The target is a RES domain-containing protein from Alphaproteobacteria.

Target sequence: MAKVWDEISGRFYRVLFEADRSVVLDGAKSPEGRFHHDGQPALYLSPSAEWAARAIDVYRRAGDPPRSTVPLKVDRAKIVDLRKASHCAALSINAEDAAIPWRPQRSRGDRADSWKLAEVVRASDADGMIYTARSARERWHLVLFRWNGSGGPTVAVTDLPAID

Starting nanobody, numbered sequentially along the chain: QVQLVESGGGLVQSGDSLRLSCTASGRSIADLEMGWYRQAPGKRRELVADIFNDGTTEYADSVKGRFTISRDNTKDTVYLQMNSLKPEDTAVYYCNAESELDPDLYWGKGTQVTVSS

All structures and outcomes below were computed from models of the interface, and none was measured.

## Step 1: Positions 103 and 105

P103→G + L105→D, both in CDR3, was predicted to destabilize the complex severely. Proline had rested against target I56 and Y59, and leucine against Y59. Their replacements only grazed other residues, and the nanobody shifted on the target. Losing both nonpolar side chains, along with proline's rigidity, probably unseated the loop. The starting design remained the current lead.

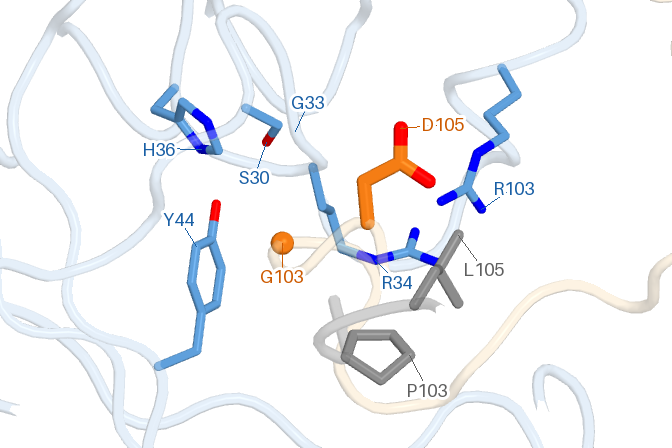
P103→G + L105→D near target S30, G33, R34 and R103, with the old binder laid onto the new pose (old side chains gray, new ones orange, target residues blue). Here and below, any dashes link polar atoms that lie close in one sampled model; the text follows the consensus of the predictions, so the two can differ.

## Step 2: Positions 102 and 105

With D102→Y + L105→F in CDR3, predicted affinity decreased sharply. Aspartate had hydrogen-bonded to target S30 and touched Y44, whereas tyrosine reached toward V15, A55, I56 and Y59. Phenylalanine kept no steady contact, and binder A97 and E100 lost backbone hydrogen bonds. The bulky tyrosine may have rearranged the loop, and the pair was dropped.

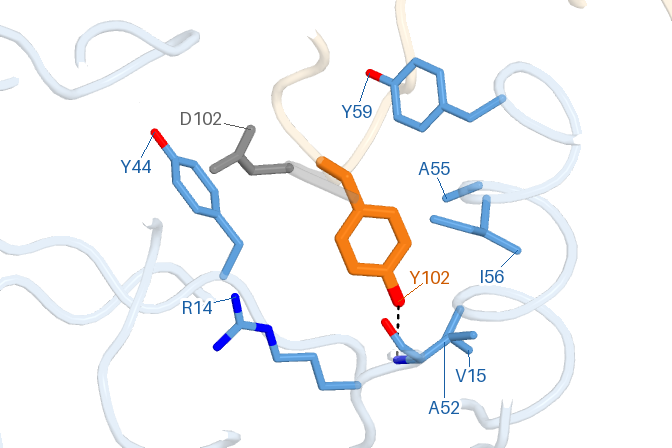
D102→Y among target V15, Y44, A55, I56 and Y59.

## Step 3: Positions 101 and 103

The calculation strongly disfavored L101→I + P103→L in CDR3. Binder L101 had occupied a pocket formed by target Y44, A52, A55 and H141, but the variant could not be placed reliably. Isoleucine branches closer to the backbone and may fit that pocket poorly, though removing the proline could equally have been responsible.

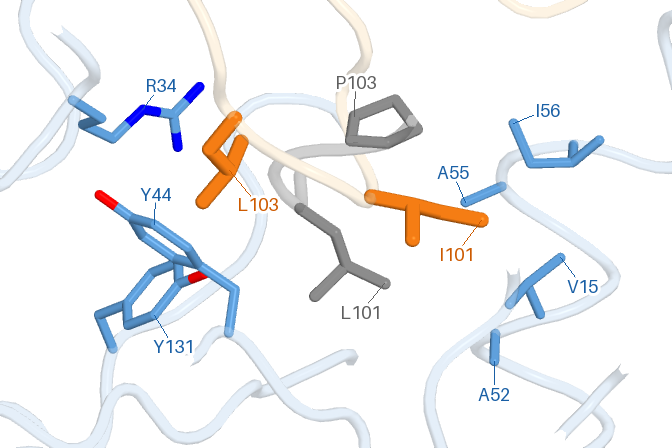
L101→I + P103→L near target Y44, A52, A55 and I56.

## Step 4: Positions 99 and 104

S99→I + D104→E in CDR3 had a large negative predicted effect. Isoleucine kept serine's contacts with target Y59 but had no hydroxyl to bond with the A55 backbone. Glutamate preserved the charge at 104, yet lost the salt bridge to target K29 and the hydrogen bond to the F17 backbone. Side-chain length may matter here as well as charge.

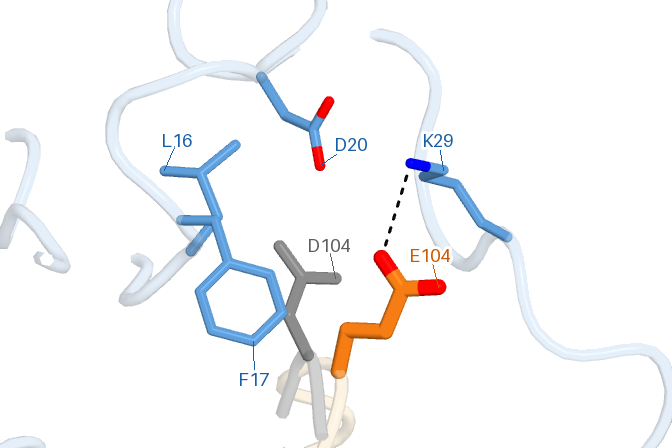
D104→E beside target L16, F17, D20 and K29.

## Step 5: Positions 29 and 58

I29→L + E58→Y was predicted to improve binding. In CDR2, tyrosine gave up glutamate's salt bridge to target R108 but lay against P104, S107 and R108 and hydrogen-bonded to S107. A ring with a polar tip plausibly suits this partly nonpolar patch. In CDR1, leucine merely brushed target V58, where isoleucine had no steady contact. Both substitutions were carried forward in the current lead.

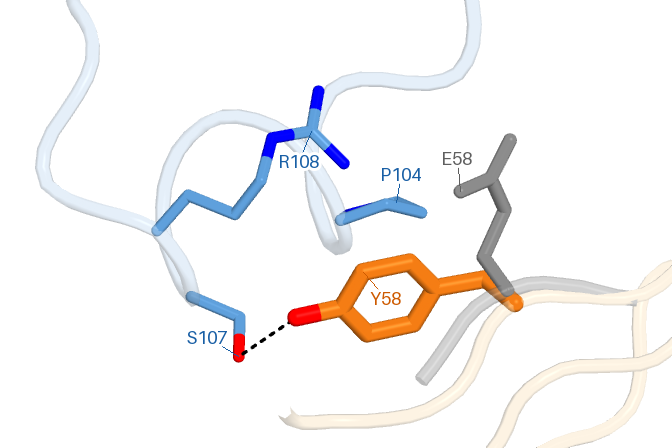
E58→Y beside target P104, S107 and R108.

## Step 6: Positions 96, 102 and 104

Predicted affinity decreased greatly with N96→Q + D102→Y + D104→Y in CDR3. Glutamine lost asparagine's hydrogen bond to target R103. Y102 again turned toward target A55 and I56, while Y104 abandoned aspartate's contacts with L16, F17 and R67. Two large rings in place of short acids probably reshaped the loop, and the set was discarded.

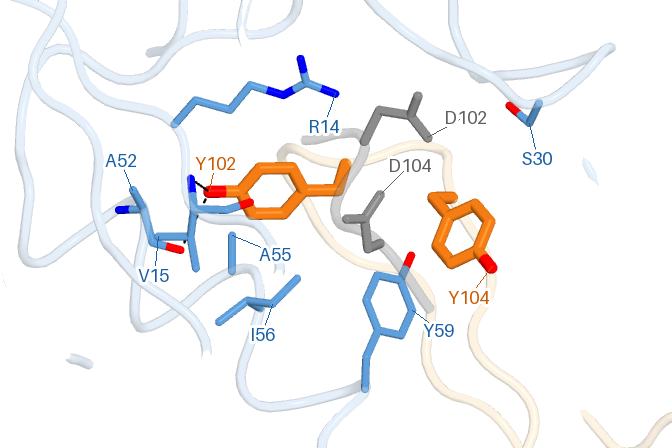
D102→Y + D104→Y near target V15, S30, A55, I56 and Y59.

## Step 7: Positions 50 and 106

D50→F + Y106→Q was predicted to impair binding substantially. In CDR2, phenylalanine met target P101 and P104 but sacrificed a salt bridge to R103, which also lost its bonds to binder E33 and N96. In CDR3, glutamine touched target F17 instead of tyrosine's partners, D64 and P65. The new packing apparently did not repay these losses.

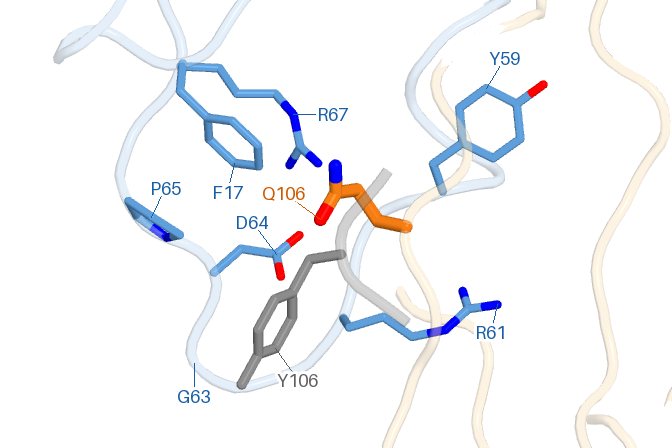
Y106→Q near target F17, D64 and P65.

## Step 8: Positions 99 and 102

S99→T + D102→N in CDR3 left predicted affinity essentially unchanged. Threonine still leaned on target Y59, although the backbone hydrogen bond disappeared. Asparagine kept aspartate's hydrogen bond to target S30 and its contact with Y44, suggesting that position 102 could manage without a charge if its shape and polarity were preserved. The current lead was retained.

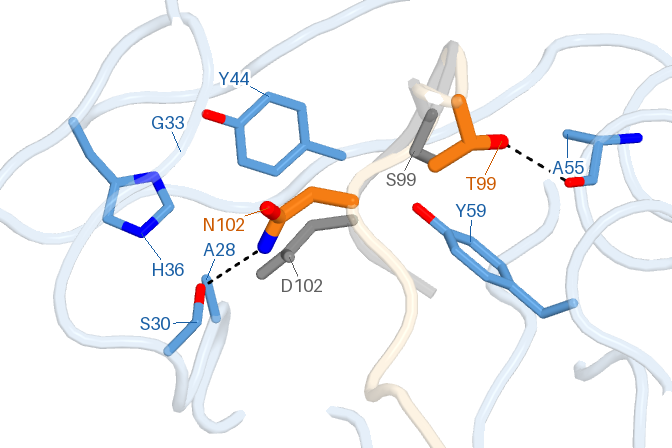
S99→T + D102→N near target S30, Y44 and Y59.

## Step 9: Positions 32 and 52

The predicted effect of L32→Q in CDR1 + F52→R in CDR2 was negative. The new residues kept the old partners, target V58 and P101 respectively, but offered more polar surfaces to these nonpolar side chains. Binder E33 and D50 also lost their salt bridges to target R103, perhaps disturbed by the added positive charge. Neither substitution was kept.

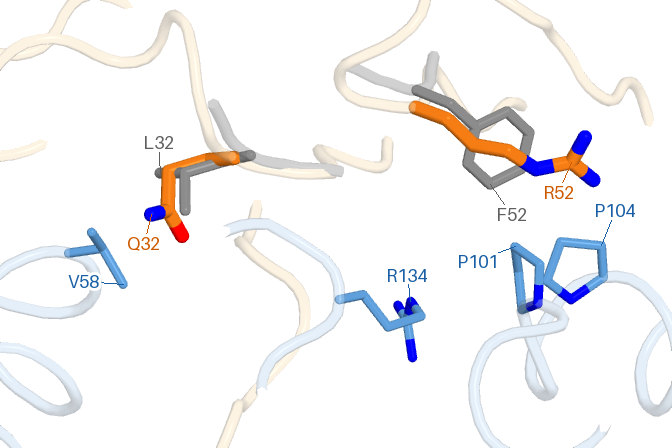
L32→Q + F52→R near target V58, P101, P104 and R134.

## Step 10: Positions 98, 100 and 101

E98→M + E100→I + L101→T in CDR3 was strongly disfavored by the calculation, and no dependable binding mode emerged. Binder E98 had formed a salt bridge with target R134, while E100 had paired with R139 and hydrogen-bonded to H141. Removing both charges while shrinking the pocket-filling leucine probably stripped the loop of its main anchors.

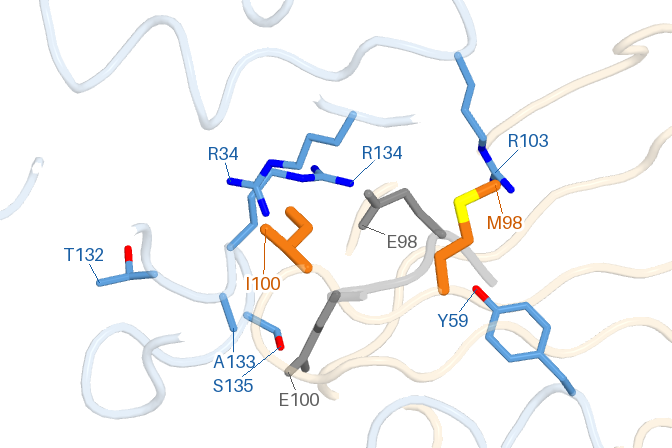
E98→M + E100→I near target R103, A133 and R134, with the variant laid onto the earlier design's pose.

## Step 11: Positions 27, 52 and 101

R27→K + F52→K + L101→Y, one substitution in each CDR, was predicted to destabilize the complex greatly. Arginine had contacted target R54 and V58, phenylalanine had covered P101, and leucine had filled the pocket beside Y44. The variant's placement was too uncertain for its contacts to explain the result, although tyrosine may have crowded that pocket.

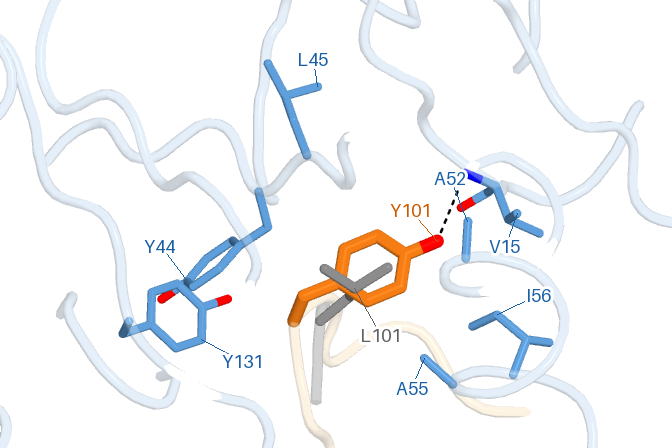
L101→Y among target Y44, L45, A52 and A55.

## Step 12: Positions 58 and 102

Y58→H in CDR2 + D102→G in CDR3 brought a steep decrease in predicted affinity. Here too, the modelled complex was unreliable. Histidine may be too short to reproduce tyrosine's bond to target S107, and glycine removed the side chain that had met A28, S30 and Y44, probably loosening the loop as well.

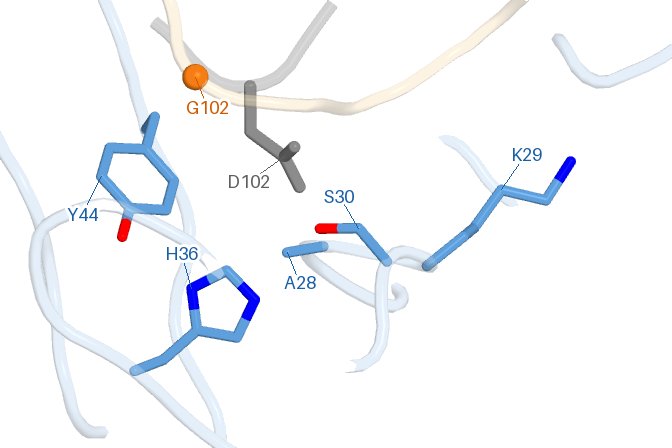
D102→G near target A28, S30 and Y44, with the variant laid onto the earlier design's pose.

## Step 13: Positions 27, 101 and 106

For R27→L + L101→Y + Y106→G, the predicted effect was strongly negative. CDR1 lost arginine's hydrogen bond to the target R54 backbone. In CDR3, Y101 kept leucine's pocket partners and added target V15 and L45, but glycine gave up the packing against D64 and P65. Binder Y58, N96 and S99 also lost hydrogen bonds, so a fuller pocket did not rescue this combination.

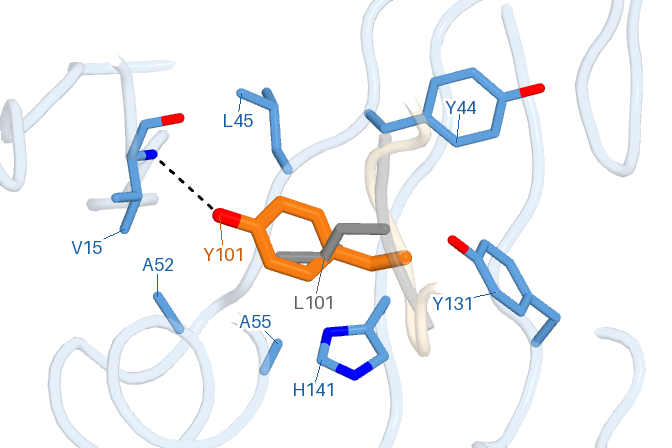
L101→Y among target V15, Y44, L45, A52, A55 and H141.

## Step 14: Positions 27, 98 and 105

R27→L in CDR1 + E98→K + L105→I in CDR3 was predicted to impair binding severely. No trustworthy pose was obtained. Glutamate had sat against target R103 and R134, so repulsion of the lysine is a plausible cause, though the changes beside target R54 and Y59 may have contributed. The current lead was still the design from step 5.

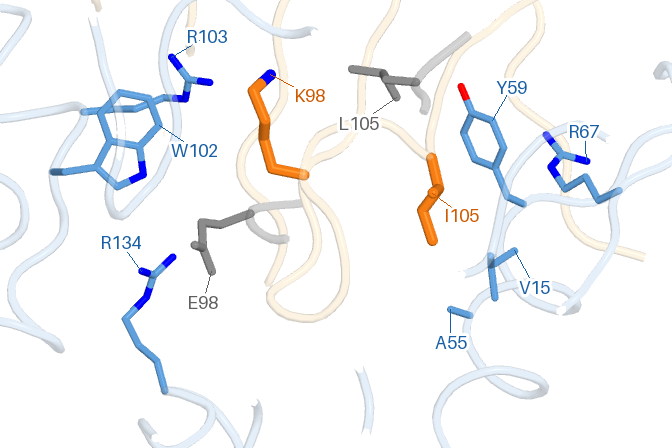
E98→K + L105→I near target Y59, W102, R103 and R134.

## Step 15: Positions 30 and 97

The calculation favored A30→S + A97→G. In CDR1, neither alanine nor serine touched the target steadily. In CDR3, alanine had rested on target V58 and bonded to Y59, whereas glycine's backbone hydrogen-bonded to the V58 backbone and to R103. Removing the methyl group may have let the loop settle closer, and binder S99 regained its bond to target A55. This variant became the current lead.

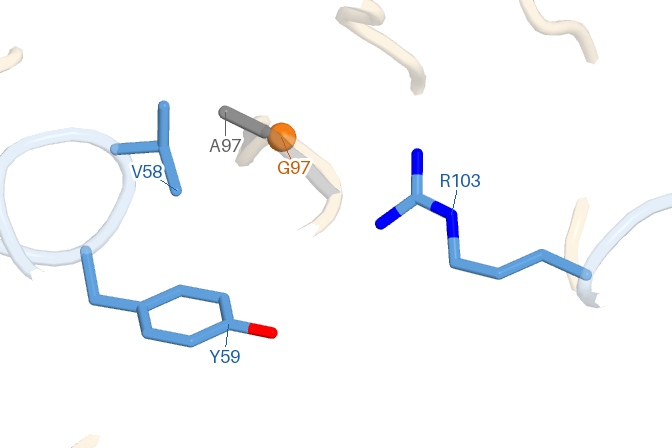
A97→G beside target V58, Y59 and R103.

## Step 16: Positions 31, 32 and 105

Predicted affinity increased with D31→E + L32→Y + L105→F. In CDR1, aspartate had only touched target S135, but the longer glutamate formed salt bridges with R54 and R139. Tyrosine kept leucine's contact with target V58, lay against R54 and hydrogen-bonded to its backbone. In CDR3, phenylalanine preserved the contact with target Y59, unlike in step 2. The CDR1 gains probably outweighed contacts lost by binder D102 and P103, and all three substitutions joined the current lead.

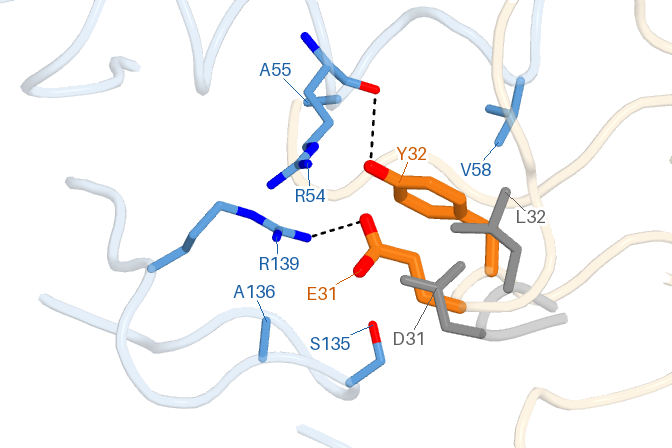
D31→E + L32→Y near target R54, V58, S135 and R139.

## Step 17: Positions 29 and 98

L29→M + E98→S was predicted to destabilize the complex. In CDR1, methionine lost the contacts leucine had by then made with target D57 and V58. In CDR3, serine replaced the salt bridge to target R134 with a hydrogen bond and no longer reached W102. A short neutral residue seemed a poorer match for this basic patch, and the pair was dropped.

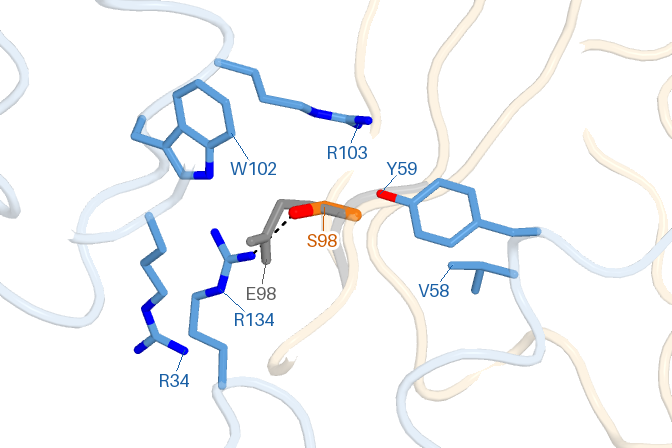
E98→S near target W102, R103 and R134.

## What the predictions favor

The best design came from step 16 and carried I29→L + A30→S + D31→E + L32→Y + E58→Y + A97→G + L105→F. Its complex was modelled with confidence, and its predicted affinity was far higher than that of the start.

Final sequence: QVQLVESGGGLVQSGDSLRLSCTASGRSLSEYEMGWYRQAPGKRRELVADIFNDGTTYYADSVKGRFTISRDNTKDTVYLQMNSLKPEDTAVYYCNGESELDPDFYWGKGTQVTVSS

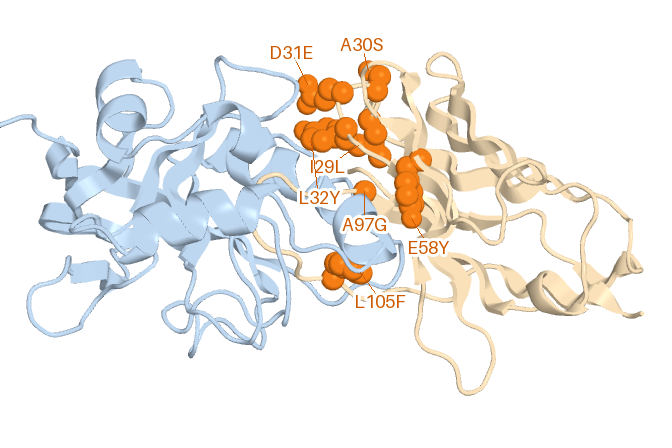
The whole final complex, with the target pale blue, the binder pale orange and the side chains that differ from the start as orange spheres.

Because substitutions always came in groups, preferences at single positions are inferences. The predictions favor acidic binder residues facing the target's arginines: E31 toward R54 and R139, E33 and D50 toward R103, E98 toward R134, and E100 toward R139. In the framework, binder E6 paired with target R61, while L4 bonded to the R60 backbone.

In CDR3, they favor glycine at 97, a small hydroxyl residue at 99, leucine at 101 for the pocket by target Y44, and a short polar residue at 102. They also favor keeping P103, D104 and Y106, with leucine or phenylalanine at 105 against target Y59. Elsewhere, they favor binder L29 and Y32 around target V58, F52 against target P101, and Y58 across target P104, S107 and R108.

The changes to avoid, on these predictions, are removing or reversing the charge at binder 98, adding positive charge at 52, placing tyrosine or glycine at 102, and replacing L101 or P103. Every variant with one of these was disfavored by the calculation, while the favored ones left positions 98 to 104 intact and refined the contacts around them.